# Mutating a minibinder against a histidine kinase

The target was a histidine kinase from Acetobacteraceae.

Target sequence: MPPTPQTKDQTTPDTADVAGIRAHLHDIRGLLSPAMMQADILSAHPDARVRAGAEAIIKAIEATVGRMDQIRRTCLPARRKDE

Starting minibinder: SVEVLRREEAAGLEFVLRREGDRFLIRIRHLARPGKPPLEFPLPPGTTRADAERAFERLVRRFRLIVSRDNYERFGPDGYFENLQALAEANRRQ

The two are predicted to dock like this:
């Protein structure tokens, strides 16, 4: 009987959910930009303790962006069509 | 007394590394809105020229990476400028 695979039994994200997730990921990247900039400025500081803190912040932001990229690649539909 | 060391463009913004006296400064301008005052981010006192250039290069490179992967119109040049403006204002209050 064909009524089995209804809308609720799927784990595939809806198109609206995908667009929302993409929007959030892009918004988060934009919000991280000023933090990365401040950290890059501080990475030029003459005090080594300040530089070390700045580099730790940079690494954390880079790791965060990397995780966001993984979310985009693994949880959102691919859009391969230019092949 | 004002010397431009580096200039780059990304996402409709202009980034300039300047020397003003004995300090370095990153200046950011909205290319589509020339009436908006540029944003200014002084580098810490005592920063060497080599460190200033290195910091500028990293900053622009990272900004380009963030922007080049952004397909949403929400953050275009206006959005990025506005976020950086808030940072510039916060830095002035320090």
């Amino acid at each position: 009987m064909p009524p089995t695979p209804q809308t609720k039994d799927q784990t595939t994200p809806d198109t609206a959910d995908v667009a929302g997730i993409r929007a959030h990921l892009h918004d988060i990247r934009g919000l991280l930009s000023p933090a990365m900039m401040q950290a890059d400025i501080l990475s030029a500081h003459p005090d080594a303790r300040v530089r070390a803190g700045a580099e730790a912040i940079i690494k954390a932001i880079e790791a965060t962006v990397g995780r966001m990229d993984q979310i985009r690649r693994t949880c959102l539909p691919a859009r391969r069509k230019d092949e | 007394s004002v010397e431009v060391l580096r200039r780059e463009e990304a996402a409709g913004l202009e980034f300039v590394l300047r020397r003003e006296g004995d300090r370095f400064l990153i200046r950011i301008r909205h290319l589509a809105r020339p009436g908006k005052p540029p944003l200014e981010f002084p580098l810490p006192p005592g920063t060497t020229r080599a460190d200033a250039e290195r910091a500028f290069e990293r900053l622009v490179r990272r900004f380009r990476l963030i922007v080049s992967r952004d397909n949403y119109e929400r953050f275009g040049p206006d959005g990025y400028f506005e976020n950086l403006q808030a940072l510039a204002e916060a830095n002035r209050r320090q």

All structures and binding outcomes described here were predicted computationally, and none was measured in an experiment.

## R62Q

The first candidate, R62Q, was expected to be a weaker binder than the starting design, which served as the template. In the binder's first helix, R62 had formed salt bridges with target D40 and E62 while resting against M36 and I58. With glutamine, no reliable complex emerged, suggesting that its amide was a poor substitute in this acidic patch.

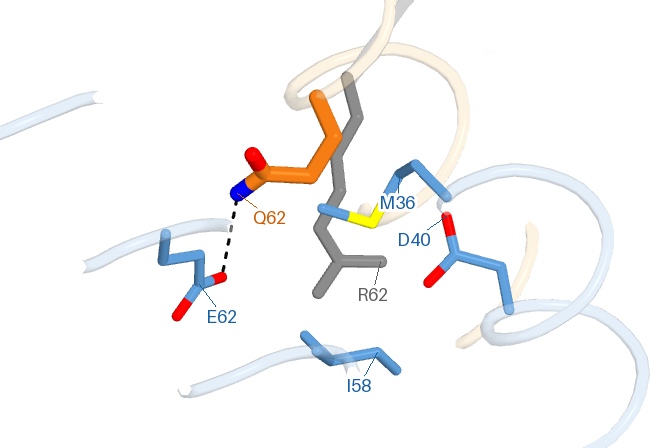
R62Q is shown with the old side chain in gray, the new one in orange, and target M36, D40, I58 and E62 in blue. These views use one predicted model apiece and draw its polar contacts as dashes; the description keeps to bonds found in a majority of the models.

## N83R

N83R, in the third helix, left predicted binding essentially unchanged. Arginine kept asparagine's contact with target P34 but lost its hydrogen bond to the G30 backbone. A new hydrogen bond from binder R58 to target S43 may have compensated. The template retained N83.

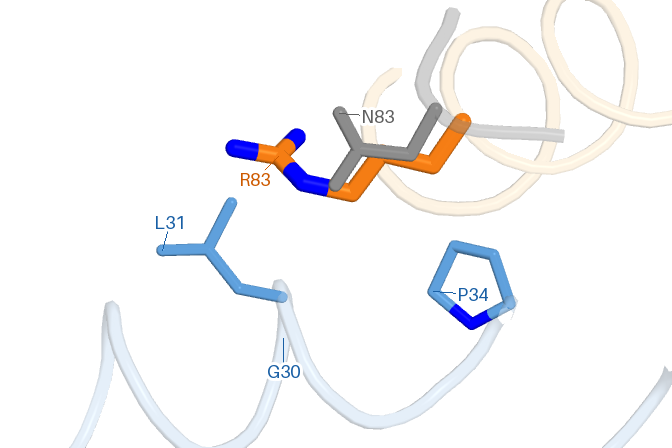
N83R is shown near target G30, L31 and P34.

## L59M

With L59M in the first helix, the candidate was expected to bind about as well as the template. Leucine and methionine are both nonpolar, and both lay against target M37 and D40. The mutation was not kept.

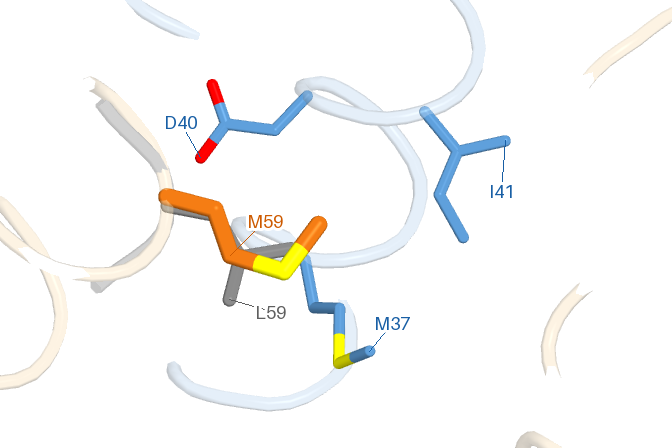
L59M is shown near target M37, D40 and I41.

## F41H

A weaker binder was predicted for F41H, in the fourth strand. The binder's phenylalanine had covered target M37 and I41, whereas the histidine candidate could not be placed reliably. A smaller, more polar ring probably suited these greasy side chains poorly, and F41 stayed.

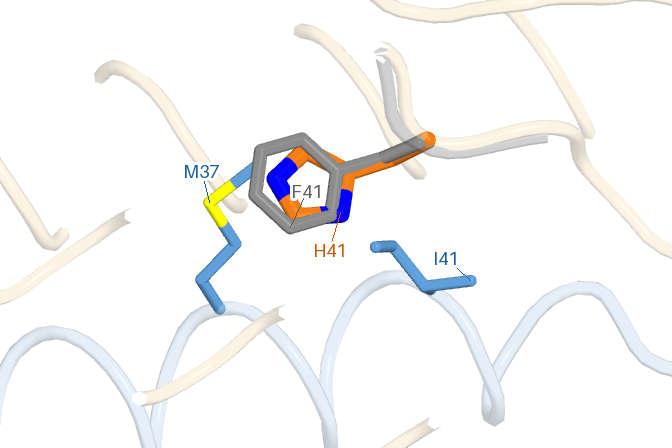
F41H, laid onto the earlier design's pose, is shown near target M37 and I41.

## R62E

R62E was also expected to be a weaker binder and was discarded. It put a negative charge where arginine had paired with target D40 and E62. Repulsion between carboxylates plausibly explained why the model found no dependable binding arrangement.

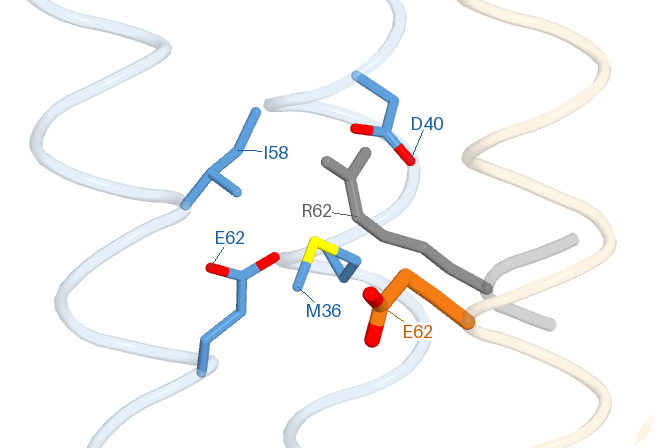
R62E is shown near target M36, D40, I58 and E62.

## Y72F

Y72F, in the second helix, was expected to be a stronger binder and became the template. Tyrosine had made no steady target contact, and phenylalanine only grazed target H26. Elsewhere, binder D51 gained contact with target A44 and binder F75 with H26, while binder I28, L59 and I66 lost contact with M37, D40 and S33, respectively. These mixed shifts did not clearly explain the gain.

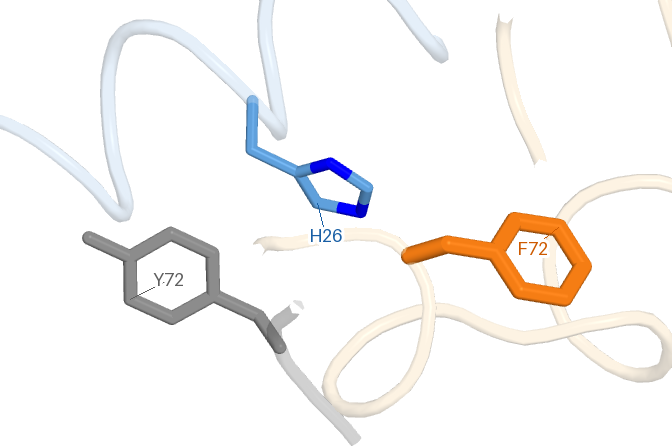
Y72F is shown near target H26, with the old binder laid onto the new pose.

## L59M on the Y72F template

On this template, L59M was expected to give a weaker binder. Methionine kept leucine's contact with target M37 and also reached D40. Some packing returned elsewhere, although binder D51 left target A44. The contacts did not account for the decline, but the result showed that a previously neutral mutation could fare differently in a new background. L59 stayed.

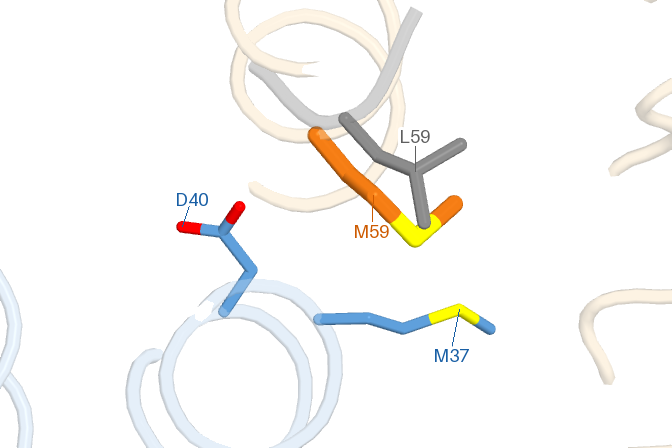
L59M is shown near target M37 and D40.

## R62H

The R62H candidate was expected to be a much stronger binder. Histidine replaced arginine's salt bridges to target D40 and E62 with hydrogen bonds, kept the contact with M36 and also packed against D40. Binder I28 and L59 regained their contacts with M37 and D40, and the I66 backbone formed a hydrogen bond to target R29, although binder D51 and L84 lost some packing.

Since glutamine and glutamate had both fared poorly on the starting template, polarity alone seemed insufficient. The compact ring may have combined a close fit with well-placed hydrogen bond donors. R62H joined Y72F in the template.

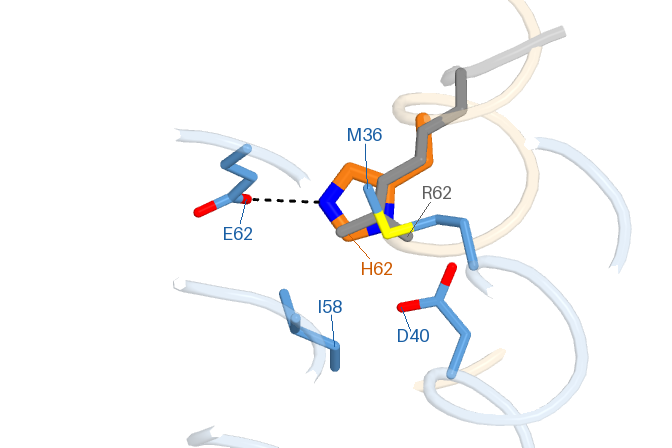
R62H is shown near target M36, D40, I58 and E62.

## A55K

A55K, in the first helix, was expected to be a much weaker binder and was rejected. Alanine had lightly touched target D40, S43 and A44, whereas lysine only brushed S43 and formed no salt bridge. Binder T47 lost its hydrogen bond to the target A44 backbone, binder P44 shifted from target H45 to A44, and binder I28 left M37. The long side chain probably crowded a close approach between the proteins.

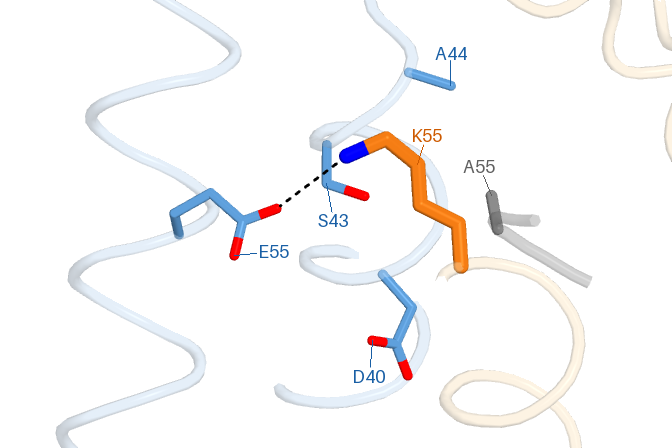
A55K is shown near target D40, S43, A44 and E55.

## F41E

The model predicted a much weaker binder for F41E, and could not settle on a complex. Placing a carboxylate against target M37 and I41 would remove nonpolar packing and risk burying an unpaired charge. As with histidine, the result suggested a need for a hydrophobic side chain, so F41 remained.

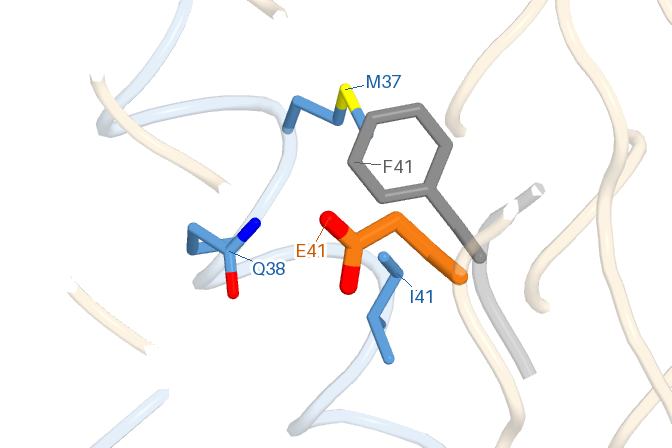
F41E is shown near target M37, Q38 and I41.

## P44D

P44D, in a binder loop, was likewise expected to make a much weaker binder. Proline had rested against target H45, but the aspartate candidate had no trustworthy docking position. A small, charged group may have been unable to replace that nonpolar contact. The mutation was dropped.

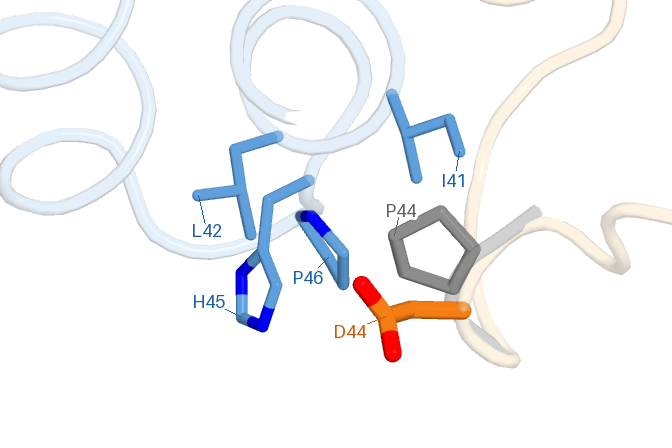
P44D is shown near target I41, L42, H45 and P46.

## F75Y

A stronger binder was expected from F75Y, in the second helix. Phenylalanine had lain against target H26 and G30. Tyrosine kept the H26 contact and formed a hydrogen bond to D27, suggesting that its hydroxyl suited this polar surface. Binder L84 also regained contact with target P34, while binder E73 lost a salt bridge to target R79. F75Y was added to the template.

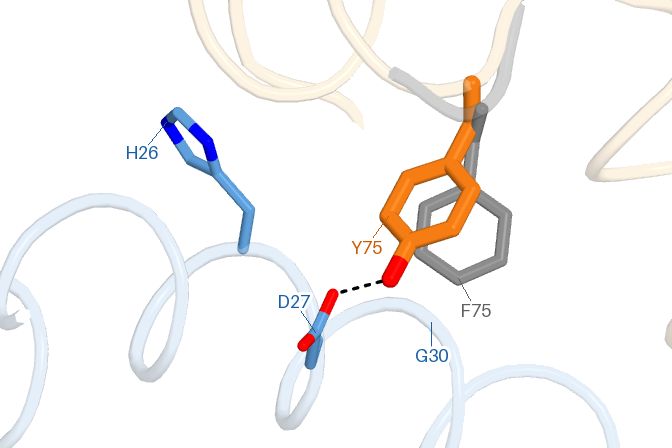
F75Y is shown near target H26, D27 and G30.

## A55L

The A55L candidate was expected to be a weaker binder, so alanine stayed. Leucine pressed against target D40, and binder L59 and H62 lost their packing and hydrogen bond, respectively, with that residue. The bond from binder T47 to the target A44 backbone disappeared too. New contacts from binder P44 and R54 apparently did not compensate. As with lysine, bulk seemed the likely problem.

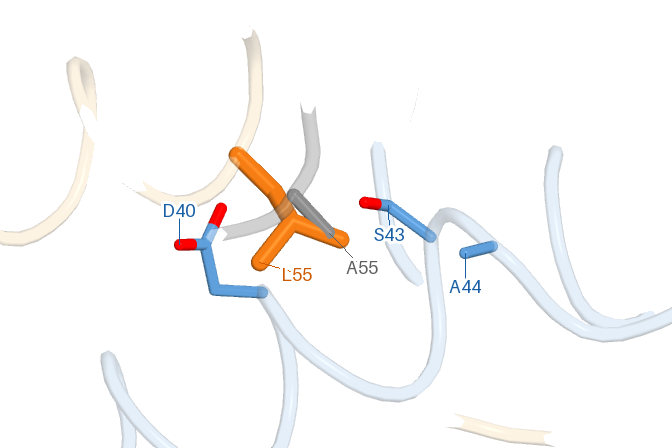
A55L is shown near target D40, S43 and A44.

## P44F

P44F made little difference to predicted binding and was not adopted. Phenylalanine retained proline's contact with target H45 and extended to I41 and L42. Farther away, binder N71 bonded to target H26, and binder R74 approached the similarly charged target R22. Set beside P44D, this suggested that nonpolar character mattered more here than proline's rigidity.

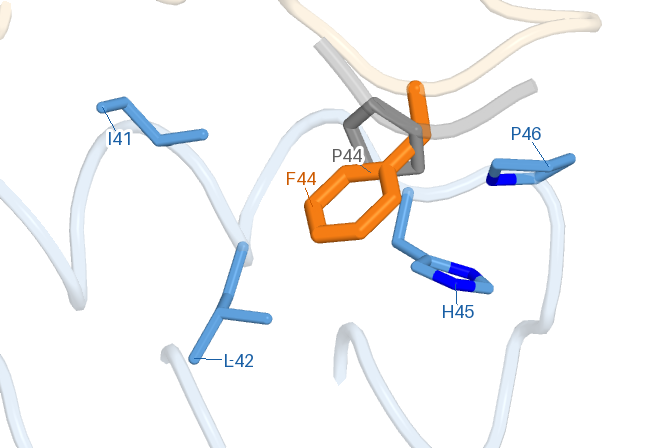
P44F is shown near target I41, L42, H45 and P46.

## R61A

R61A, in the first helix, was expected to be a stronger binder and was carried forward. Neither arginine nor alanine made steady target contact. Binder Y80 gained a hydrogen bond to target H26, but binder L87 left Q38 and binder R74 moved near the positive charge of R22. The benefit was presumably indirect, and the contacts did not establish its cause.

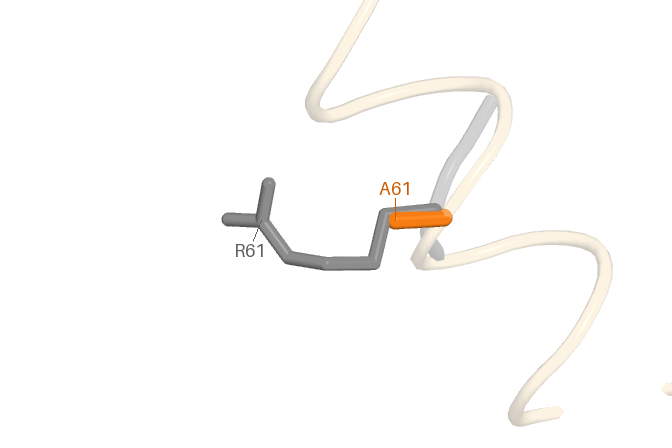
R61A is shown with no target residue close enough to be drawn.

## F72Y

Restoring the original tyrosine with F72Y gave a candidate expected to bind about as well as the template. Neither ring touched the target steadily, so the earlier advantage of phenylalanine apparently depended on the surrounding design. The template kept F72.

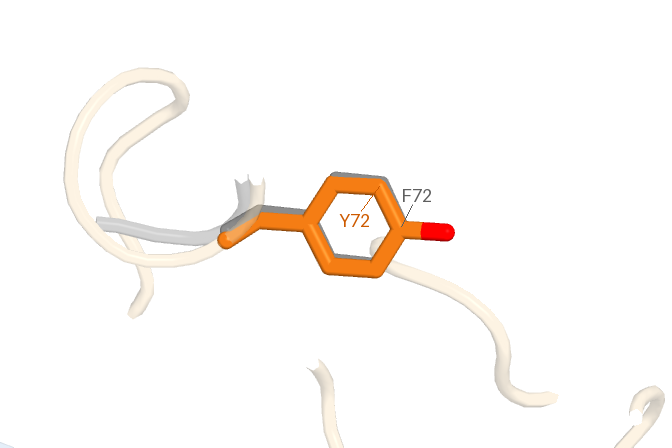
F72Y is shown with no target residue close enough to be drawn.

## L43V

Predicted binding was much the same with L43V, in the loop after the fourth strand. The shorter valine only skimmed target I41, where leucine had packed. Binder P44 and L59 gained contact with I41, perhaps making up the loss, while binder H62 left target I58. L43 was retained.

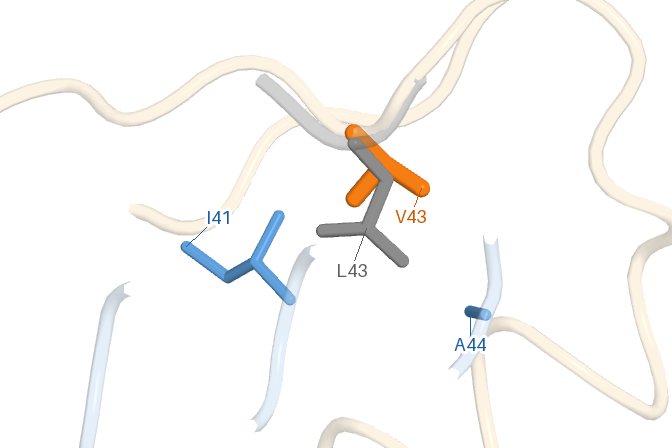
L43V is shown near target I41 and A44.

## N71S

N71S, in the second helix, was expected to be neither a stronger nor a weaker binder. Asparagine had lightly touched target H26 and R29, and serine formed a hydrogen bond to H26. However, binder Y80 lost its own bond to H26, and the binder L65 backbone lost one to R29. The exchange seemed to balance out, and N71 stayed.

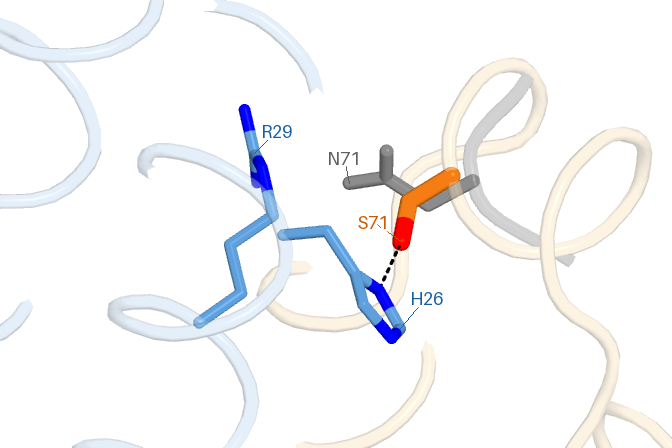
N71S is shown near target H26 and R29.

## The final design

The best design combined Y72F, R62H, F75Y and R61A. Its interface was modelled with confidence, and it was expected to be a much stronger binder than the starting design.

Final sequence: SVEVLRREEAAGLEFVLRREGDRFLIRIRHLARPGKPPLEFPLPPGTTRADAERAFERLVAHFRLIVSRDNFERYGPDGYFENLQALAEANRRQ

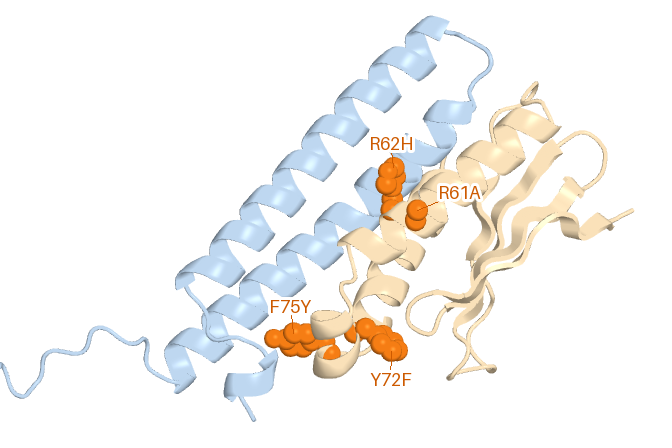
The final complex is shown with the target in pale blue, the binder in pale orange and the mutated side chains as orange spheres.

## What the predictions favored

The predictions favored hydrophobic cover over target P34, M37 and I41, supplied by binder I28, F41, L43, L59, L84 and L87. Beside this patch, histidine was the best residue tried at binder position 62, bonding to target D40 and E62 while packing against M36 and I58.

Near target H26, the model preferred tyrosine at binder position 75. In the final complex its hydrogen bond went to the target A23 backbone rather than D27, and binder Y80 also engaged H26. Further hydrogen bonds linked binder T47 and N83 to the target backbone and the binder L65 and I66 backbone to target R29. Binder R58 formed a salt bridge with target E55, as did binder D70 with R22 and R79.

Binder position 55 did best with a small side chain, position 44 with a nonpolar one, and position 61 with alanine, despite its lack of target contact. The predictions argued against polar or charged residues at 41, aspartate at 44, bulk at 55, and glutamine or glutamate at 62.